The target was a TfoX N-terminal domain-containing protein from Acetobacteraceae.

Target sequence: MRQPDRLADLVVELLDPLGPVSARRMFGGVGLFHRGLMFGLIVRDELFLKAGAANLAAFEAAGEAAFSYETRTGTHTLRSYWRCPPDLLDDGETFRDWARKAIEAATEASRAKPKAPRRRATGP

Starting nanobody, numbered sequentially along the chain: QVQLQESGGGLVQAGGSLRLSCAASGTISKLYVMGWYRQAPGKERELVAGITSGGRTDYADSVKGRFTISRDNAKNTVYLQMNSLKPEDTAVYYCAVVPKYLYLVPEAPGYWGQGTQVTVSS

Predicted starting complex, target first:
Amino acid sequence: MRQPDRLADLVVELLDPLGPVSARRMFGGVGLFHRGLMFGLIVRDELFLKAGAANLAAFEAAGEAAFSYETRTGTHTLRSYWRCPPDLLDDGETFRDWARKAIEAATEASRAKPKAPRRRATGP
Amino acid sequence: QVQLQESGGGLVQAGGSLRLSCAASGTISKLYVMGWYRQAPGKERELVAGITSGGRTDYADSVKGRFTISRDNAKNTVYLQMNSLKPEDTAVYYCAVVPKYLYLVPEAPGYWGQGTQVTVSS
Repeated sequence: MRQPDRLADLVVELLDPLGPVSARRMFGGVGLFHRGLMFGLIVRDELFLKAGAANLAAFEAAGEAAFSYETRTGTHTLRSYWRCPPDLLDDGETFRDWARKAIEAATEASRAKPKAPRRRATGP
Repeated sequence: QVQLQESGGGLVQAGGSLRLSCAASGTISKLYVMGWYRQAPGKERELVAGITSGGRTDYADSVKGRFTISRDNAKNTVYLQMNSLKPEDTAVYYCAVVPKYLYLVPEAPGYWGQGTQVTVSS
């Protein structure tokens, strides 16, 4: 039996004052949700937070990077998620501020979400 | 490069069953998972079920016990058996192949089918 993933449990505990945060474990990672919106991603014991226009500069100033992942065509980045500075987990109040901004970024992205593609044929 | 073709959608009475198929025309590595997503009018696209190349599965809570995802590696095809269908299952169902770490990420890049309509009448 693998050891339990303690980072997800810690993050949920630290974010309790923000209201309901849930973790969903899936293939190779953990998704973090607030009111049904994903704002965080845990992969290989690193936490990534949703970034948008209002909070991106803070990640860059901290020297952090966007999430990198592998595909058939090589290494790519997902620029909507940036690594949370690990030292923030020792400072719960500052961490909650960063998480709140990530939740705001997720909310803004949800408002701009594109519609699903339509079927190729729409005729009779 | 991966091309996906869904089939098996249609109109069915509540309580009935449908089986969706998704045939992939390219090689799918262990770096990806195959999944089914659905979108009802006016709602966000949501995950329904996913399966790895090794056969591990995952389901949305709303479909657990009613839907079964399976995979035929020889045919490079993924199936979604949908039993005990309810009107709230009405949606366009999309087959997708996405990087495994991005399975939950709504904006994840991936290969997506064109969708197949499932309509469940009361």

All structures here were predicted, and the binding outcomes were computed from them, not measured.

The first mutant, Y101F, removed the hydroxyl from a CDR3 tyrosine that lay against target G28, V43 and F67. Predicted binding was essentially unchanged, and the starting design remained the baseline. F101 met target G28, F67 and Y69, suggesting that the hydroxyl added little on this largely nonpolar patch.

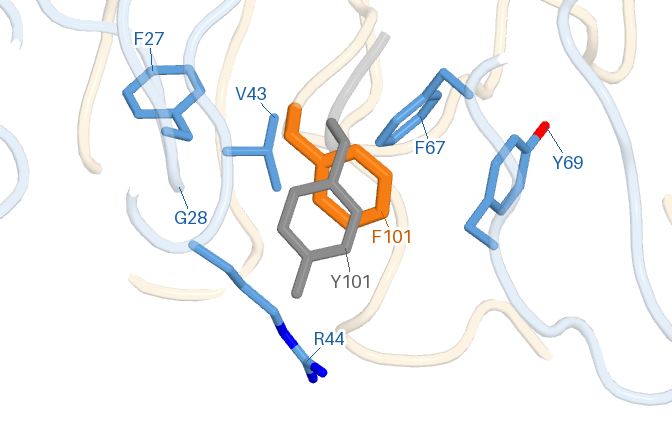
Y101F, with the old side chain in gray, the new one in orange and target residues, including G28, V43, F67 and Y69, in blue. Each close-up shows one of several predicted models, with close polar atoms joined by dashes; the text counts only contacts that most of the models share.

T27A/R56Y/L102A altered all three CDRs. The backbone of T27 had hydrogen-bonded to target R72, R56 had touched target F27, and L102 had spanned target F67, Y69 and L78. The mutant was far less likely to bind, by the model. A27 made no stable contact, Y56 stayed on target F27, and A102 reached only target Y69. Lost leucine packing was a plausible cause, though it was not tested alone.

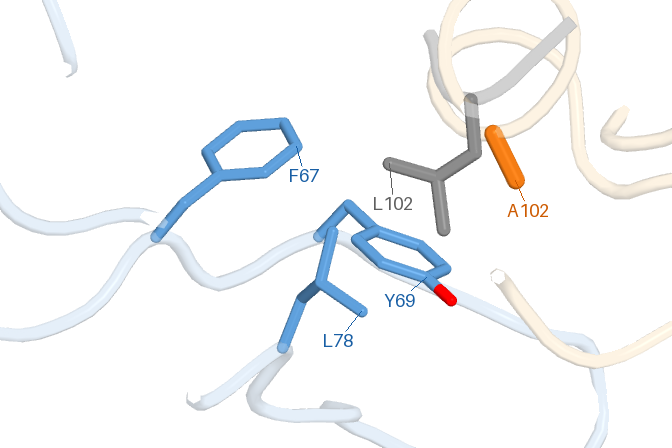
L102A beside target F67, Y69 and L78.

D58Q neutralized a CDR2 aspartate that formed a salt bridge with target R24 and rested on target F27. Predicted binding was reduced. Q58 still touched the ring, but target R24 lost both the salt bridge and its hydrogen bond to the backbone of binder Y59. These links probably helped anchor CDR2 in this pose.

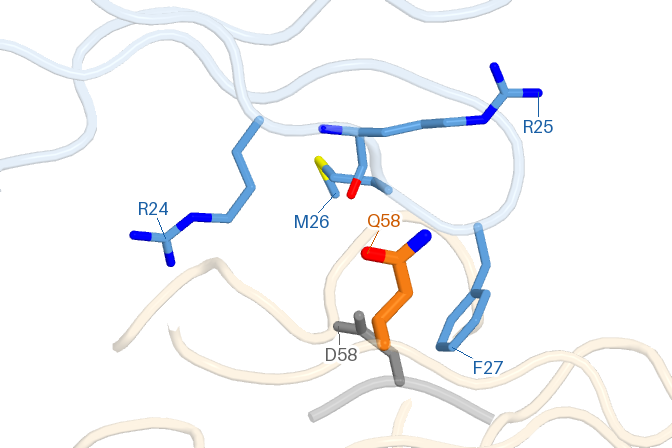
D58Q beside target R24, R25, M26 and F27.

K100L replaced a CDR3 lysine that only grazed target F27. Predicted binding improved, and this mutant became the baseline. L100 packed against target F27, whose backbone also gained a hydrogen bond from binder Y103. A nonpolar leucine likely suited the aromatic ring better than a flexible, charged lysine.

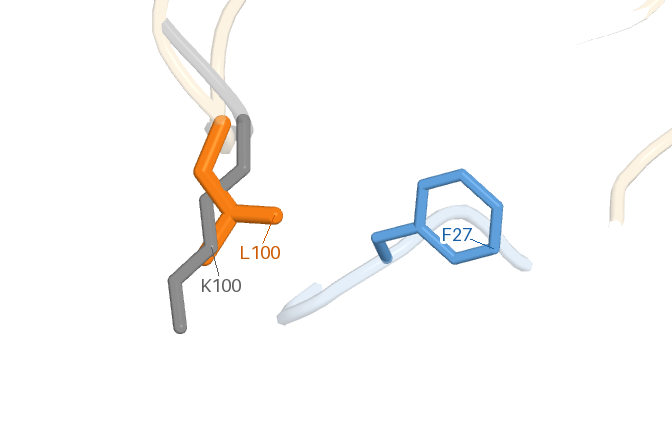
K100L beside target F27.

L104V shortened a CDR3 side chain that lay on target R24 and M26. By the model, binding became much less likely. V104 touched target M26, G31 and F33, while binder Y32 and Y103 lost their hydrogen bonds to the target backbone and binder Y101 left target F67. With these neighbors, the shorter, beta-branched residue apparently disturbed how the loop sat.

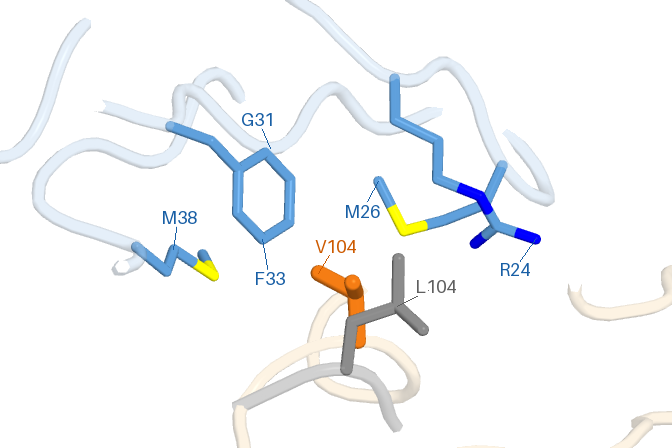
L104V among target R24, M26, G31, F33 and M38.

S29D/Y101I/L104V combined that mutation with two others. S29 in CDR1 had no lasting contact, Y101 touched target G28, V43 and F67, and L104 touched target R24 and M26. Predicted binding was greatly reduced. D29 formed a salt bridge with target R72, I101 met target V43, F67 and Y69, and V104 met target M38. Binder L31 and Y32 lost contacts with target residues 70 to 72, and the new charge pair evidently did not offset the other changes.

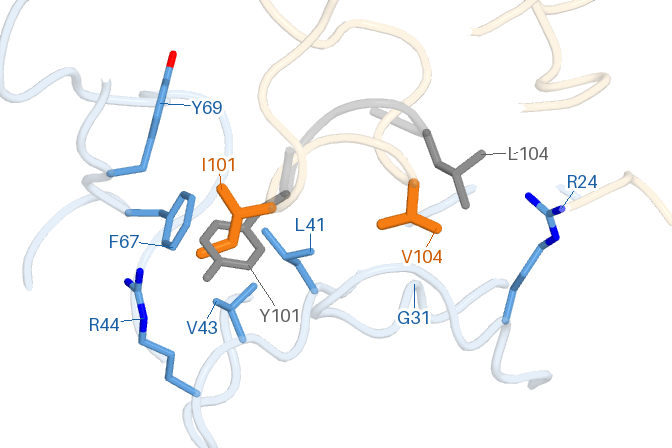
Y101I and L104V with target R24, G31, V43, F67 and Y69.

In L31I/T57D/P106R, the original CDR1 leucine contacted target E70 and T71, while T57 in CDR2 and P106 in CDR3 only brushed target F27 and K113, respectively. This mutant was far less likely to bind, by the model. It could not be placed reliably on the target, so no contacts were available to explain the loss.

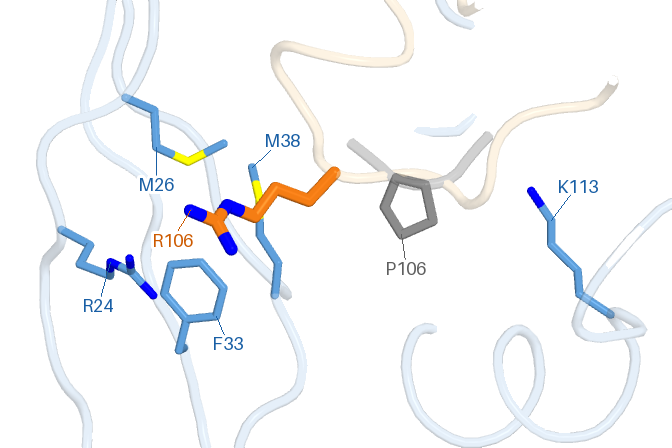
P106R with target R24, M26, F33, M38 and K113.

Y101I/Y103V/L104V made three CDR3 side chains smaller. Y101 had touched target G28, V43 and F67, and L104 target R24 and M26. Y103 had covered target M26 and F27 and hydrogen-bonded to the latter's backbone. Predicted binding was improved, and all three mutations joined K100L in the baseline.

The nanobody shifted, placing I101 on target V43 and F67, V103 on target M26 and F27, and V104 against target R25, M26, G29, V30 and G31. Binder framework residues E44 and L47 gained contacts with target L37 and M26, respectively, although binder D58 lost its salt bridge. Since the other two mutations had fared badly alongside Y103, the smaller V103 may have let the loop settle against the target's glycine-rich stretch.

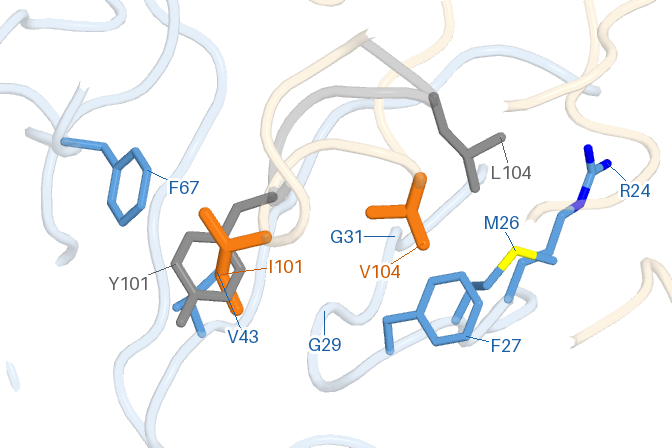
Y101I and L104V with target M26, F27, G29, G31, V43 and F67.

P99W put a large aromatic residue in place of a CDR3 proline resting on target Y69. The result was reduced predicted binding. W99 reached target Y69, E70 and T71, but the pose moved, separating binder S29 from target R72 and binder L102 from target L78. The added bulk, or the loss of proline's backbone constraint, probably cost more than the new contacts returned.

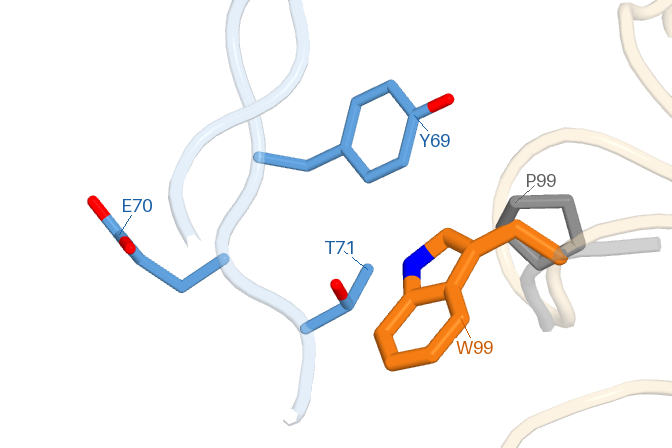
P99W beside target Y69, E70 and T71.

Y59H/P106L/Y111N changed a CDR2 tyrosine that skimmed target M26, a CDR3 proline seated on target M38, and a CDR3 tyrosine with no regular partner. Predicted binding was sharply reduced. H59 and N111 remained peripheral, while L106 moved to target F33. Binder E107 lost its salt bridge to target K50, and binder E44 its hydrogen bond to target S110. The proline may have held this part of CDR3 in shape, but its effect was not isolated.

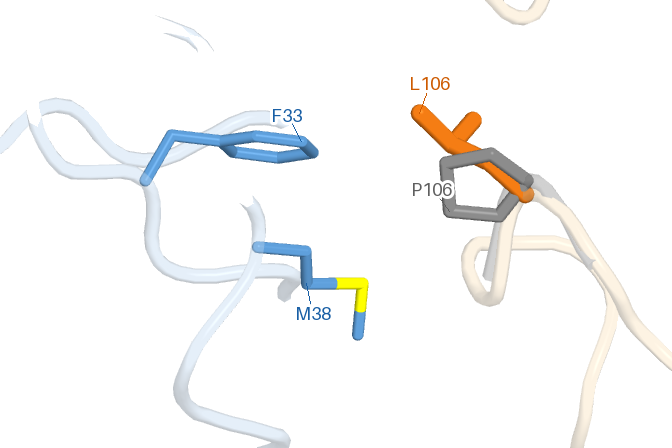
P106L beside target F33 and M38.

G50W added a side chain at a CDR2 position in marginal contact with target M26 and F27. The model rated this mutant much less likely to bind. W50 packed against both residues, but binder V33 lost contact with target F27, suggesting that the indole crowded an already occupied site.

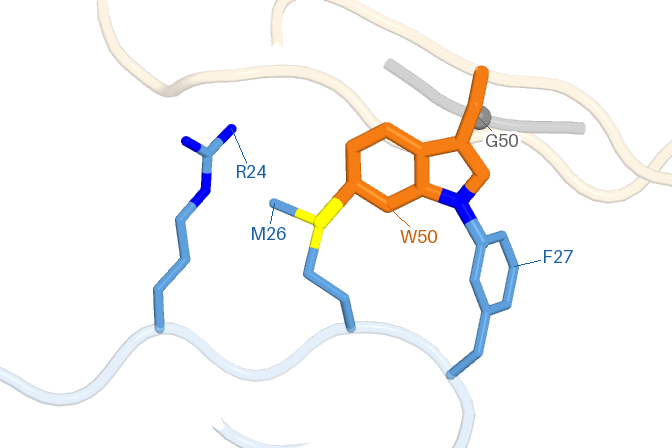
G50W beside target R24, M26 and F27.

In S29E/R56F/V104L, S29 had touched target R72, R56 target F27, and V104 target R25, M26 and G29 through G31. Predicted binding stayed about the same, and the baseline was kept. E29 hydrogen-bonded to the backbone of target R72, F56 remained on target F27, and L104 retained target M26, G29 and V30. Binder E44 traded its bonds to target S110 and K113 for one to the backbone of target M38, so gains and losses may have balanced.

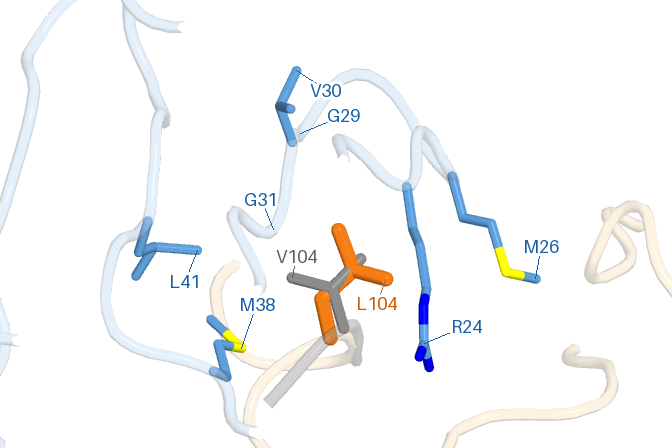
V104L among target R24, M26, G29, V30 and G31.

V103Y restored the original tyrosine where valine contacted target M26 and F27. Predicted binding was greatly reduced. Y103 touched the same pair, but binder V104 lost target R25 and G29, and binder E44 lost its salt bridge to target K113. This single reversal showed that V103 mattered in the remodeled loop, probably because its small size let its neighbor approach the target closely.

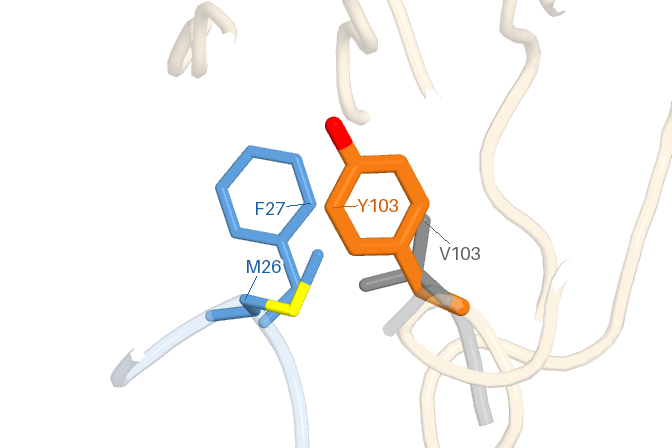
V103Y beside target M26 and F27.

T52I/D58S/L102D altered T52, which lay on target F27, D58, on target M26 and F27, and L102, on target F67, Y69 and L78. Binding was far less likely, by the model, and no reliable arrangement of the complex emerged. Burying a carboxylate in a hydrophobic patch would be costly, consistent with the earlier mutant containing L102A, but the two CDR2 mutations could also have contributed.

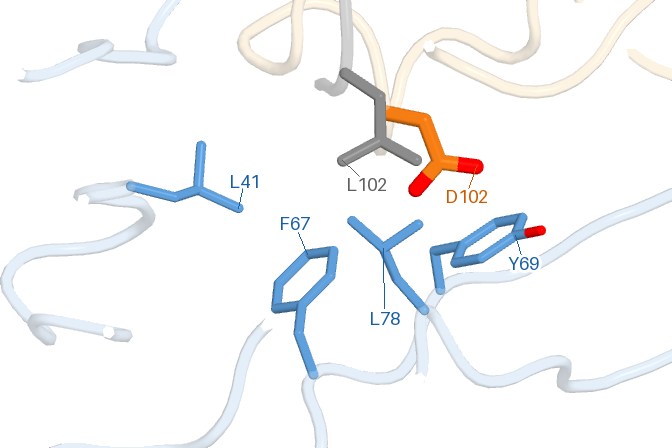
L102D, with the mutant laid onto the earlier design's pose, beside target L41, F67, Y69 and L78.

L31S/I51F/V104R replaced L31, which touched target T71, I51, which lay at the edge of target F27, and V104, which fitted against target R25, M26 and G29 through G31. A large reduction in predicted binding followed. Neither S31 nor F51 held a contact, and R104 lay on target M26, close to the positive charge of target R24. Repulsion and excess length at position 104 were plausible causes, though inseparable from the other mutations.

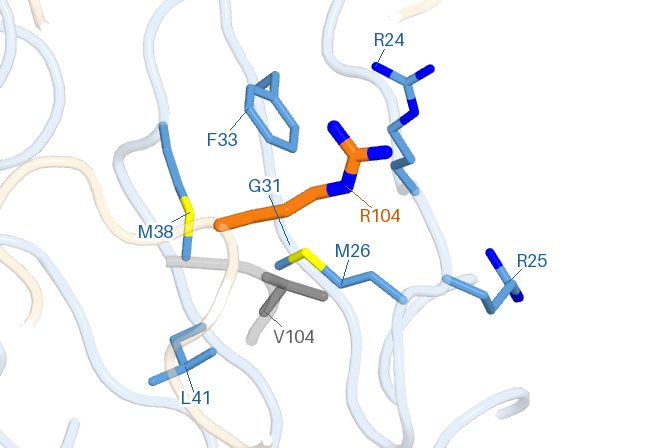
V104R among target R24, R25, M26, G31 and F33.

D58L exchanged the aspartate lying against target M26 and F27 for a hydrophobic residue of similar shape. The mutant was much less likely to bind, by the model. L58 kept both contacts, but binder L47 lost target M26, and binder V104 lost target R25 and G29. Aspartate had thus outperformed both glutamine and leucine. Because this baseline already lacked the salt bridge to target R24, that bond could not be the whole explanation; the short, charged side chain may also have favored the surrounding packing.

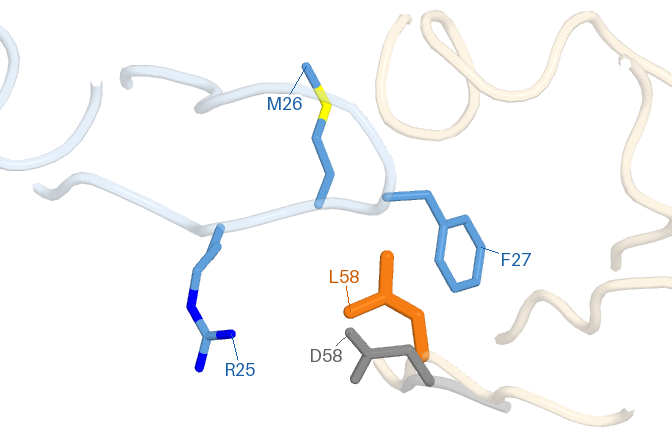
D58L, with the old binder laid onto the new pose, beside target R25, M26 and F27.

G50V placed a modest, branched side chain where glycine had scarcely reached target M26 and F27. Predicted binding was strongly reduced. V50 contacted target F27, but the nanobody shifted, and binder S29, V33 and V104 lost target R72, F27 and R25, respectively. As with tryptophan, there seemed to be too little room.

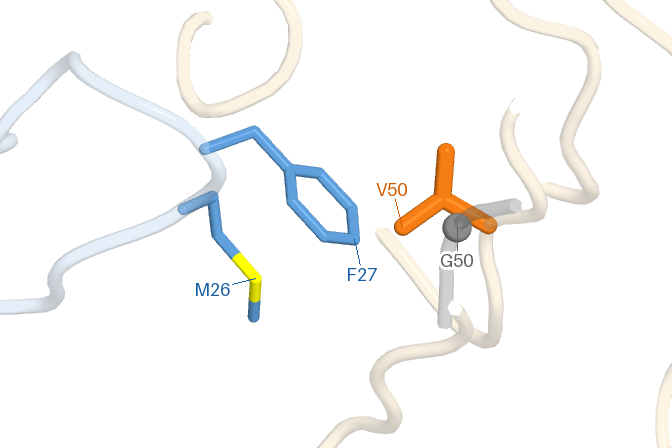
G50V beside target M26 and F27.

The best design carried K100L/Y101I/Y103V/L104V. By the model, it was far more likely to bind than the starting nanobody, and its interface was predicted with confidence.

Final sequence: QVQLQESGGGLVQAGGSLRLSCAASGTISKLYVMGWYRQAPGKERELVAGITSGGRTDYADSVKGRFTISRDNAKNTVYLQMNSLKPEDTAVYYCAVVPLILVVVPEAPGYWGQGTQVTVSS

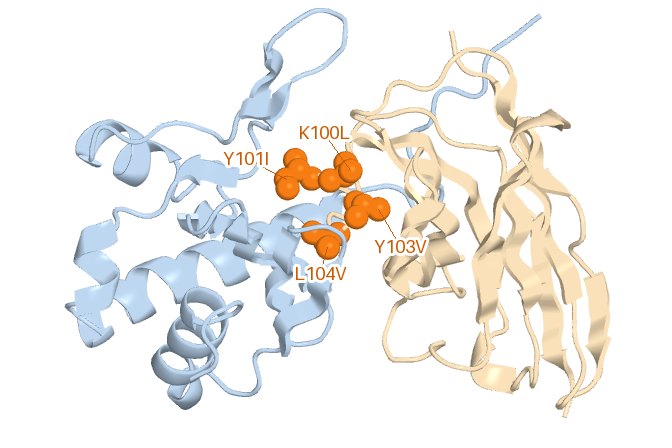
The whole final complex, with the target in pale blue, the binder in pale orange and the side chains that differ from the start as orange spheres.

Against this target, the predictions favored a compact, aliphatic CDR3 covering two hydrophobic patches. At the first, binder L100 and V103 met target F27, with V103 and V104 on target M26 and V104 close against target G29 through G31. At the second, binder I101 and L102 together covered target V43, F67, Y69 and L78. Side-chain sizes depended on one another, since valine at 104 did well only with valine at 103. Around this core, the favored binder kept glycine at 50, aspartate at 58 and prolines at 99 and 106, along with salt bridges from its E44 and E107 to target K113 and K50.

The predictions argued against filling the space at binder position 50, replacing D58, adding tryptophan at 99, or returning tyrosine to 103 in the remodeled loop. Less certainly, because the mutations came in groups, they also disfavored alanine or aspartate at 102, arginine at 104 and loss of the proline at 106. New contacts at one position were often a poor trade when they displaced neighboring residues from the target.